# A nanobody against a DUF5714 domain

A tryptophan near the end of a helix marks this site on a DUF5714 domain-containing protein. Around it lie nonpolar side chains, several glutamates and an arginine.

Target sequence, possibly one domain of the protein: MHGPEHHFLVPALLLTSYSLVTGEREALGGRLKRARERAAMVRGGSCGTHGACRAAIGTGIFVSIITGSTPLSWREWMLSNLMTGRSLHEVALAGGPRCCKRNTYIAILAAVSFVKEEWGIPIPVRRKLACEFSDLNRECRLAECPFYPGGDGGHQDA

Starting nanobody: QVQLQESGGGLVQPGGSLRLSCAASGRTYSYNAMGWFRQAPGKGREFVASISYNSKYIDYTDSVKGRFTISRDNAKNTMYLQMNNLKPEDTATYYCARAKGPDTASDEDAYEHWGQGTQVTVSS

A model of the two together, with the target as the first chain:
């Protein structure tokens, strides 16, 4: 099961974490609104019907928003598409059937790595937030998920 | 709050050199792209150079390539513009600015926090 918030979760978390590390408080609200609008255009089940996971597309939305990419952009367009492609690749290698919580975290980690590689920006990742979403999704009850909270300390981050 | 302070401007003869500095205060300087713009009297503000946090991406306007070098020292929260072989056409007020995002951009609208400017005058 997935609700409307799953359309938006990946870019929302990335934009919020980006805002925290860069200190851009004033831009965040507008960026989140734009990310919600763009995420809503991606239909549920697209991972199976189109080979295009929403979590992966969400990472491209994030890069597009922070770079101001348009269809006519040069480097920004390329980086937005590379971001989606990279996170989609990682999600696909984890295999099916879909696990929206797992794929969300894989995509977020791919984006954190991508942003570090491309611009050197260390976006913080909150392990405790990933734990909280596993309880909300009855379809995602797998102890074998690499992000399933096994009780180990992953909450030192703020 | 980000505050940007330019320094290093002055009067110099053609062919001379200056180094501009842009010191930032606040915790947000170190990660977004930074840029230099300039404005000559009677003209709009034009892009000069920009640099990403890790210096992986650097862009220059064509008229300064080979003569100007942008750099940043993230430990000091300072960006620099080394200007060599200065020409009268380089005379302008130079502004540093922080970009809205991580990537370098030449469009003024991609920048949001601006310094007050430092005057560079290249004159015999």
């Amino acid at each position: 099961m997935h609700g409307p918030e799953h359309h938006f979760l990946v870019p929302a978390l990335l934009l919020t974490s980006y805002s925290l590390v860069t200190g851009e408080r004033e831009a965040l609200g507008g960026r989140l609104k734009r990310a919600r609008e763009r995420a809503a255009m991606v239909r549920g089940g697209s991972c199976g019907t189109h080979g295009a996971c929403r979590a992966a597309i969400g990472t491209g939305i994030f890069v597009s928003i922070i770079t101001g990419s348009t269809p006519l952009s040069w480097r920004e367009w390329m980086l937005s598409n590379l971001m989606t492609g990279r996170s989609l690749h990682e999600v696909a290698l984890a295999g099916g059937p879909r696990c929206c919580k797992r794929n969300t975290y894989i995509a977020i980690l791919a984006a954190v790595s991508f942003v570090k590689e491309e611009w050197g920006i260390p976006i913080p990742v909150r392990r405790k937030l990933a734990c909280e979403f596993s309880d909300l999704n009855r379809e995602c009850r797998l102890a074998e998920c690499p992000f399933y909270p096994g009780g180990d300390g992953g909450h030192q981050d703020a | 709050q980000v505050q940007l302070q330019e320094s290093g401007g002055g009067l110099v003869q053609p062919g001379g050199s200056l180094r501009l500095s842009c010191a930032a205060s606040g915790r947000t300087y170190s990660y977004n792209a930074m840029g230099w713009f300039r404005q000559a009297p009677g003209k709009g503000r034009e892009f000069v150079a920009s640099i990403s946090y890790n210096s992986k991406y650097i862009d220059y306007t064509d008229s300064v390539k080979g003569r100007f070098t942008i750099s940043r020292d993230n430990a000091k929260n300072t960006m620099y513009l080394q200007m060599n072989n200065l020409k009268p056409e380089d005379t302008a007020t130079y502004y540093c600015a922080r970009a809205k995002g991580p990537d370098t951009a030449s469009d003024e609208d991609a920048y949001e926090h601006w310094g007050q400017g430092t005057q560079v005058t290249v004159s015999s």

Structures and binding outcomes here all come from computer modelling, not measurement. Numbering runs sequentially along each chain rather than by an antibody scheme. Every substitution is made in the binder, starting from the best design so far.

## Trial 1: K56G and A99N

In CDR2, Lys56 forms a salt bridge with target Glu118. In CDR3, Ala99 grazes target Glu24. Claim: this variant is predicted to bind better than the starting design. Agree or disagree?

Result: Disagree; it is predicted to bind far worse, with no reliable pose. Glycine cannot keep the salt bridge, but either substitution could be responsible.

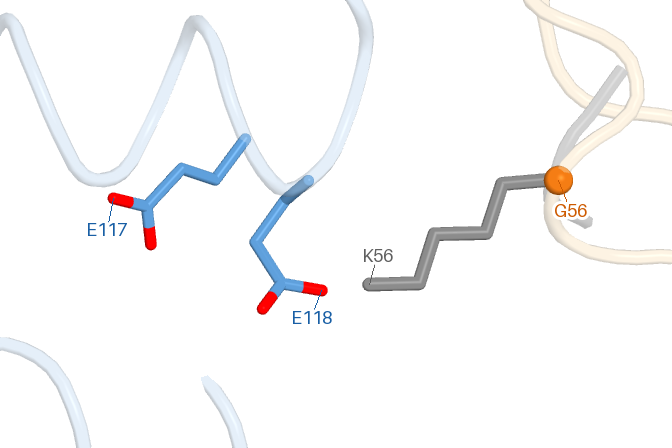
K56G near target Glu117 and Glu118, with the old side chain gray, the new one orange and target residues blue. Here and below, any dashes link polar atoms that lie close in one sampled model; only those that persist from model to model count as bonds in the text.

## Trial 2: G101T

Gly101 in CDR3 lightly brushes target Tyr18, Glu24, Arg31 and Ile66. Is binding predicted to improve with G101T?

Result: No, it stays about the same. Threonine rests against target Ile66 and Thr67, but hydrogen bonds to target Tyr18, Arg31 and Trp119 disappear elsewhere. Gains and losses may cancel.

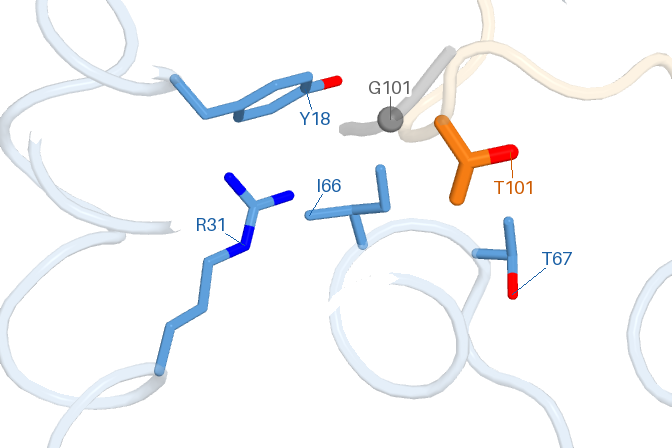
G101T with target Tyr18, Arg31, Ile66 and Thr67.

## Trial 3: E112W

Glu112 in CDR3 sits near the like charge of target Glu24. Would E112W give a better predicted binder?

Result: No, an equivalent one. Tryptophan lies against target Glu24 and Glu26, while binder Asn54 loses its backbone hydrogen bond to target Trp119. Removing the like charge brings no evident net benefit.

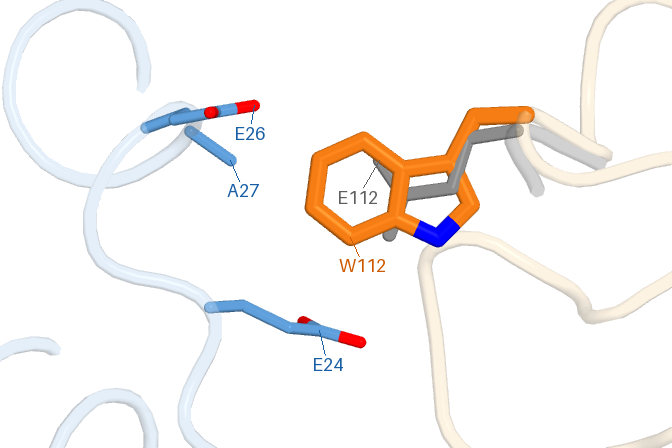
E112W with target Glu24, Glu26 and Ala27.

## Trial 4: Y31W and K100R

Tyr31 in CDR1 nestles against target Val21, Ile121 and Pro122. The backbone of Lys100 in CDR3 hydrogen-bonds to target Arg31. Should this variant be expected to bind worse than the best design so far?

Result: Yes, worse. Tryptophan keeps the nonpolar contacts, reaches target Thr22 and hydrogen-bonds to the Val21 backbone, while arginine keeps the Arg31 bond. Binder Asn54 loses its backbone bond to target Trp119, but the contacts do not clearly explain the decline.

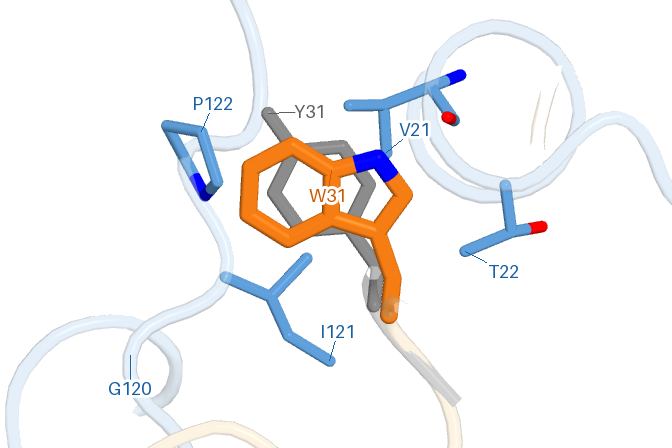
Y31W with target Val21, Thr22, Ile121 and Pro122.

## Trial 5: Y57R and D103N

Tyr57 in CDR2 touches target Arg75 and Trp119 and hydrogen-bonds to Glu118. Asp103 in CDR3 forms a salt bridge with target Arg75 and touches Trp119, close to the like charge of Glu76. Claim: this pair improves predicted binding. Agree or disagree?

Result: Disagree; predicted binding is far worse, and the pose is uncertain. Together the substitutions remove a negative charge and add a positive one beside target Arg75, plausibly turning attraction into repulsion.

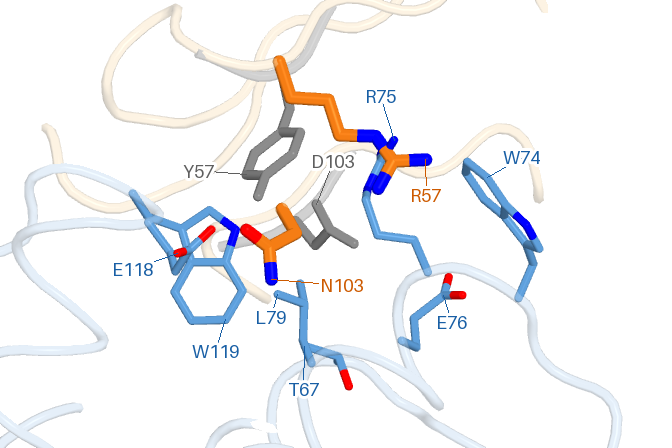
Y57R and D103N laid onto the earlier design's pose, near target Arg75, Glu76, Glu118 and Trp119.

## Trial 6: K100R

Binder Lys100 reaches target Arg31 through its backbone. Does K100R alone improve predicted binding?

Result: No, it is about the same. The hydrogen bond persists, as suits a contact that needs no particular side chain. This points to Y31W as the likelier cause of the decline in trial 4.

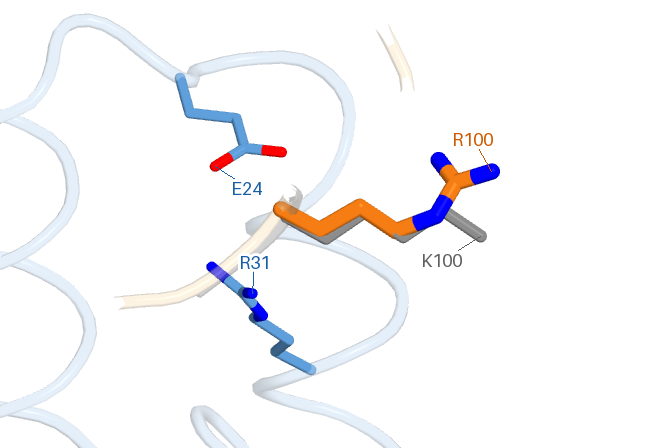
K100R with target Glu24 and Arg31.

## Trial 7: N32V and Y53Q

Asn32 in CDR1 hydrogen-bonds to target Tyr18 and Glu24. Tyr53 in CDR2 covers target Gly120. Would these substitutions give a better predicted binder?

Result: No, a far worse one, with no dependable placement. Valine's side chain cannot hydrogen-bond, and glutamine lacks a flat ring to lay over glycine. Either loss could matter.

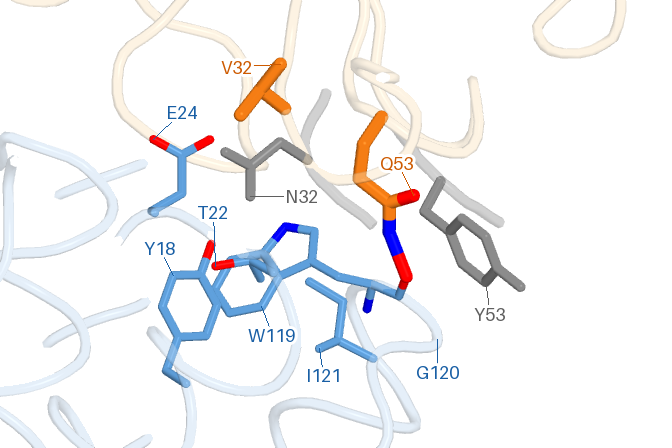
N32V and Y53Q near target Tyr18, Glu24 and Gly120.

## Trial 8: G101A

Binder Gly101 makes only glancing contacts, including one with target Ile66. Should adding a methyl group be expected to weaken binding?

Result: No, the prediction is about the same. Alanine skims target Ile66 and Thr67, and the same hydrogen bonds vanish as with threonine. The position seems to tolerate small side chains.

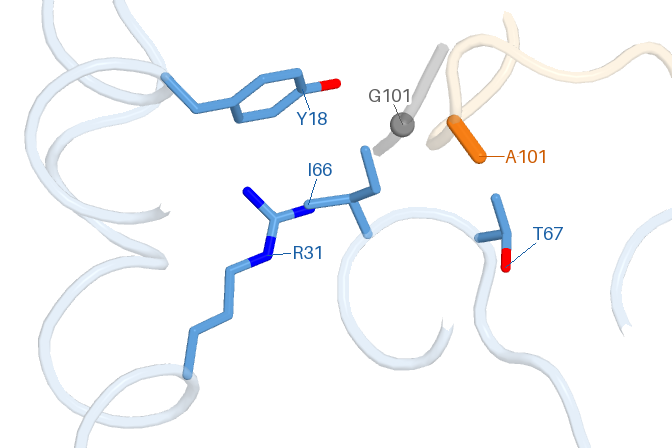
G101A with target Tyr18, Arg31, Ile66 and Thr67.

## Trial 9: P102R

Pro102 in CDR3 sits among target Tyr18, Ile66 and Trp119. Claim: P102R is predicted to bind better. Agree or disagree?

Result: Disagree; it is predicted to bind far worse, and no convincing pose emerges. A long, charged side chain probably suits this nonpolar hollow poorly, and proline's restraint on the loop is gone.

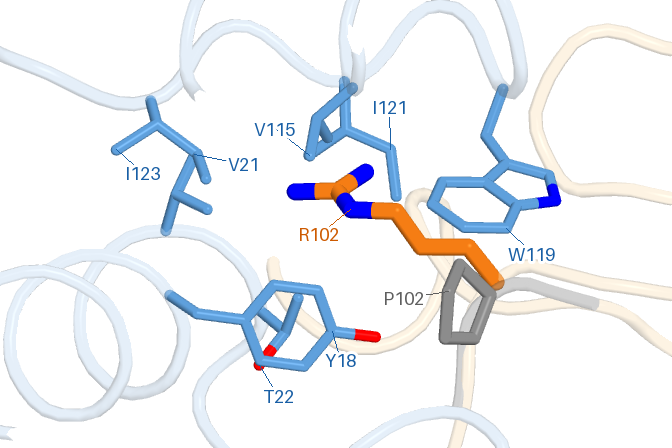
P102R laid onto the earlier design's pose, near target Tyr18, Trp119 and Ile121.

## Trial 10: T104I

Thr104 in CDR3 hydrogen-bonds to target Arg75. Is binding predicted to improve with T104I?

Result: Yes, it is better, and T104I is carried forward. Isoleucine leans on Arg75, whose carbon chain can accept a nonpolar partner. Elsewhere, binder Asp103 reaches target Leu79, binder Tyr31 reaches target Thr22, and binder Lys56 bonds to the backbone of target Glu117. These gains apparently outweigh lost hydrogen bonds, including those to target Tyr18 and the Trp119 backbone.

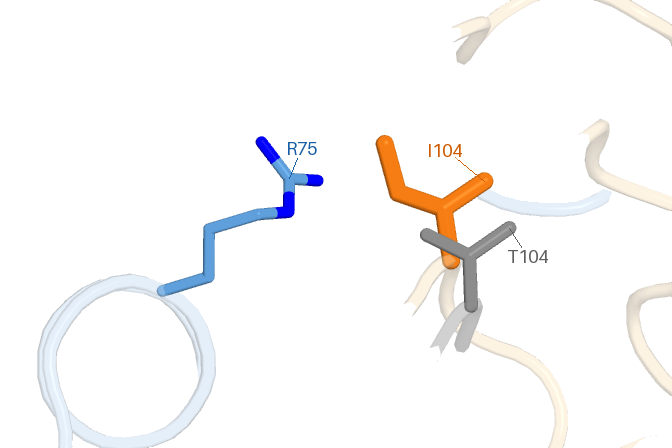
T104I with target Arg75.

## Trial 11: K56Y

Binder Lys56 now has both its salt bridge to target Glu118 and a hydrogen bond to the Glu117 backbone. Would K56Y give a better predicted binder?

Result: No, a worse one. Tyrosine hardly reaches either glutamate. This acidic helix end appears to prefer a flexible, positive side chain, which also fits trial 1.

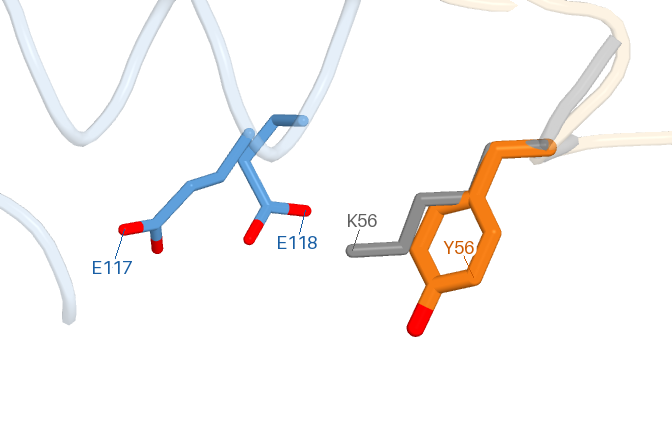
K56Y with target Glu117 and Glu118.

## Trial 12: E112D

Binder Glu112 still lies near target Glu24. Should the shorter aspartate be expected to bind worse?

Result: No, about the same. Aspartate makes no lasting target contact. As with tryptophan, easing the charge conflict changes little, suggesting that this position is peripheral.

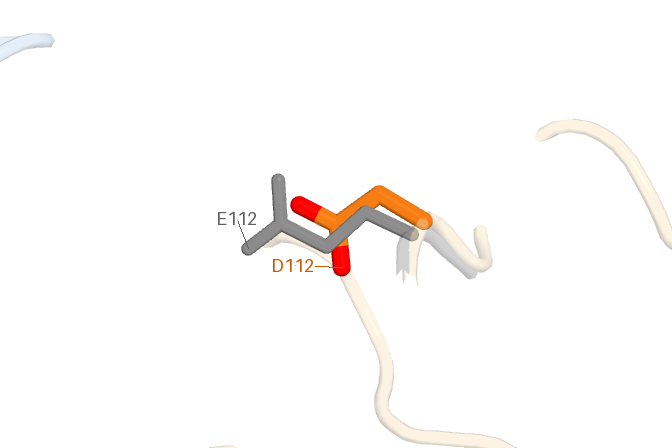
E112D, with no target residue close enough to be drawn.

## Trial 13: P102I

Binder Pro102 currently touches target Ile66 and Trp119. Claim: P102I improves predicted binding. Agree or disagree?

Result: Disagree; predicted binding is far worse. Isoleucine adds contact with target Tyr18 and Ile121, yet binder Asn32 and Asn54 lose hydrogen bonds, and binder Asp103 leaves target Leu79. Since arginine also fares badly here, proline's compact shape and rigidity probably matter more than nonpolar character alone.

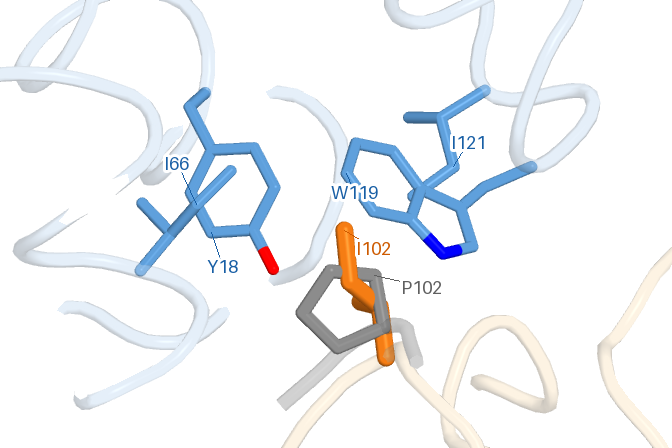
P102I with target Tyr18, Ile66, Trp119 and Ile121.

## Trial 14: N54Y and P102Y

Asn54 in CDR2 hydrogen-bonds to the backbone of target Glu118 and touches Trp119 and Gly120. Binder Pro102 also touches Trp119. Is binding predicted to improve with tyrosine at both positions?

Result: No, it is far worse, with no trustworthy pose. The rings may crowd Trp119. Other replacements of Pro102 are already costly alone, so the effect of N54Y remains unknown.

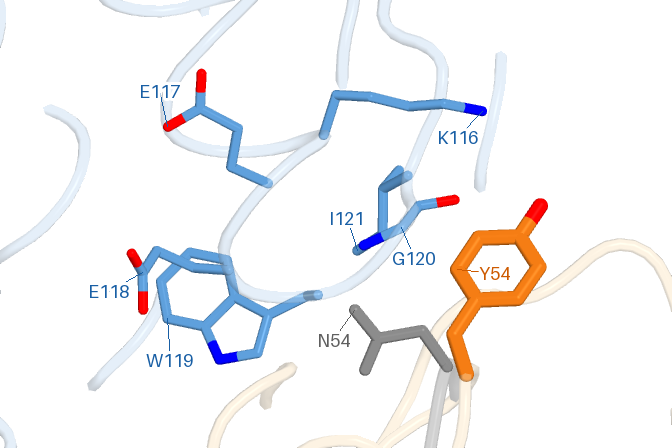
N54Y laid onto the earlier design's pose, near target Glu118, Trp119 and Gly120.

## Trial 15: Y29S and G101T

Tyr29 in CDR1 grazes target Thr22, and binder Gly101 grazes target Ile66. Would this pair give a better predicted binder?

Result: Yes, a better one, and both substitutions are carried forward. Serine brushes target Val21 and Thr22, while threonine settles against target Ile66 and Thr67. Binder Pro102 trades target Ile66 for Ile121, and binder Asn54 bonds to the backbone of target Glu117. A snugger fit may explain the gain. G101T alone was neutral before Ile104 was present, and Y29S is untested alone, so neither can take sole credit.

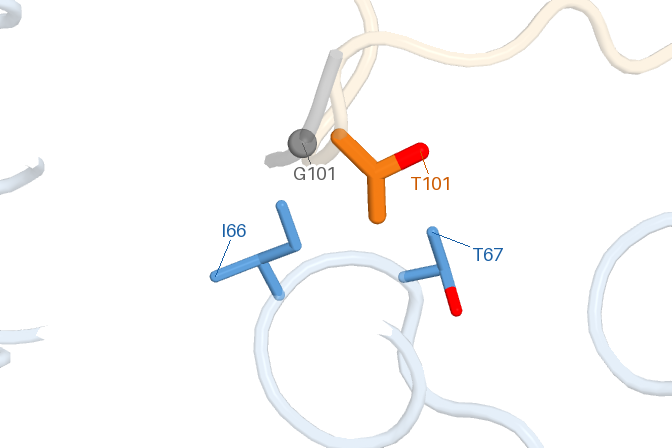
G101T with target Ile66 and Thr67.

## Trial 16: T101F and D103S

Binder Thr101 rests on target Ile66 and Thr67. Binder Asp103 forms a salt bridge with target Arg75, hydrogen-bonds to Trp119 and touches Leu79. Should this variant be expected to bind worse than the best design so far?

Result: Yes, far worse. Phenylalanine extends to target Gly68, but serine gives up the aspartate's contacts and touches target Glu76 instead. That loss is a plausible cause, though the bulky ring may contribute.

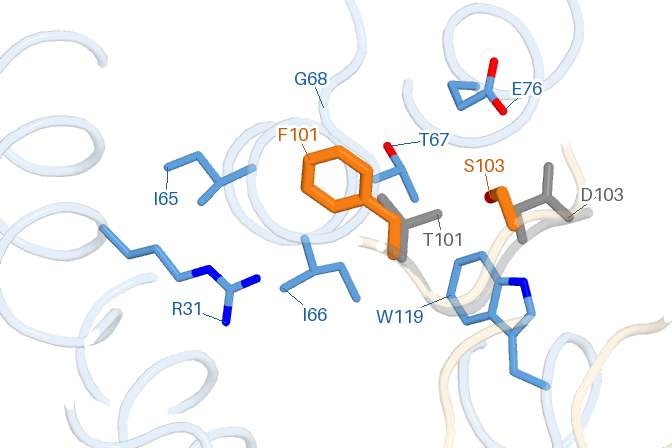
T101F and D103S with target Ile66, Thr67, Gly68, Glu76 and Trp119.

## Trial 17: Y31V

Binder Tyr31 spans target Val21, Thr22, Ile121 and Pro122. Claim: Y31V is predicted to bind better. Agree or disagree?

Result: Disagree; it is predicted to bind far worse. Valine retains only Ile121 and seems too short to span the patch. With tryptophan also suspect, tyrosine looks well sized here.

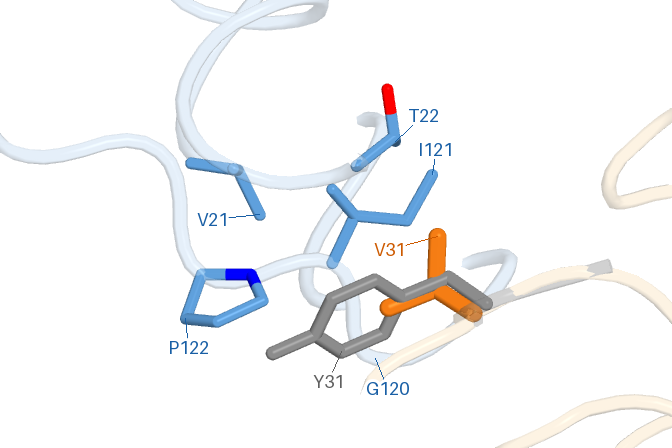
Y31V with target Val21, Thr22, Ile121 and Pro122.

## Trial 18: D103N

Binder Asp103 contacts target Arg75, Leu79 and Trp119. Does its uncharged counterpart, asparagine, improve predicted binding?

Result: No, it is worse. Asparagine still touches Arg75 and hydrogen-bonds to Trp119, but loses the salt bridge and the Leu79 contact. Because the shapes are so similar, charge is the likely difference, consistent with trials 5 and 16.

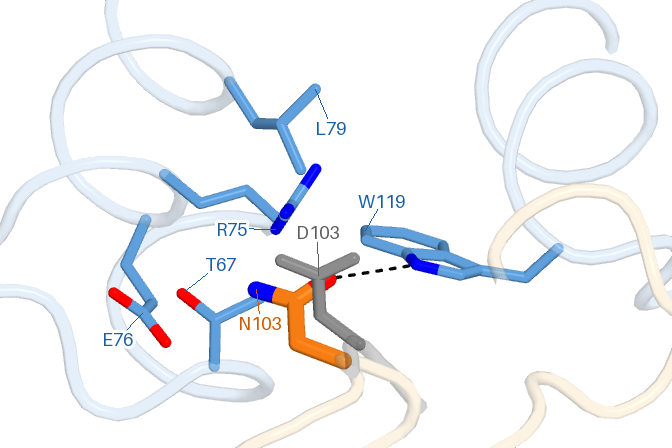
D103N with target Arg75, Leu79 and Trp119.

## The final design

The best design overall comes from trial 15 and carries Y29S, G101T and T104I. It is predicted to bind far better than the starting nanobody, with moderate confidence in the modelled interface.

Final sequence: QVQLQESGGGLVQPGGSLRLSCAASGRTSSYNAMGWFRQAPGKGREFVASISYNSKYIDYTDSVKGRFTISRDNAKNTMYLQMNNLKPEDTATYYCARAKTPDIASDEDAYEHWGQGTQVTVSS

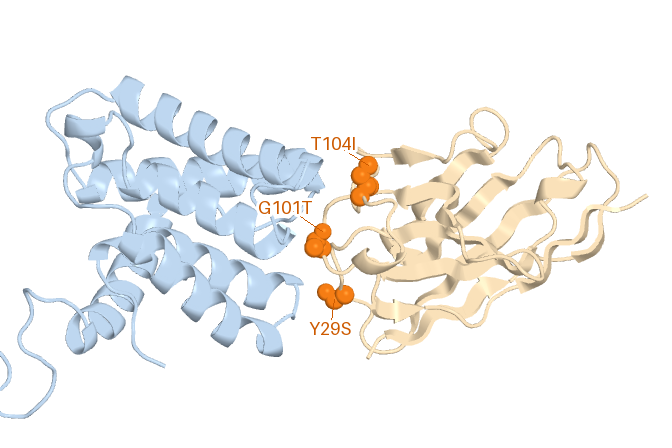
The final complex, with the target pale blue, the binder pale orange and side chains that differ from the start as orange spheres.

## What this target wants

The predictions favor a CDR3 with compact, rigid proline at 102 against target Trp119 and Ile121, negative aspartate at 103 beside target Arg75, and nonpolar isoleucine at 104 along that arginine. They also favor tyrosine at binder position 31 across the target's Val21 and Pro122 patch, and positive lysine at 56 beside target Glu118.

Binder Ser29 and Thr101 are favored as a pair. Binder Asn32, Tyr53, Asn54 and Tyr57 supply hydrogen bonds or ring contacts that seem worth keeping, although each is changed only alongside another residue. Binder positions 100 and 112 tolerate the substitutions tried.

The predictions argue against replacing binder Pro102, shrinking Tyr31 or removing the charge at 56 or 103. Extra contact from a larger side chain is not enough by itself to improve predicted binding.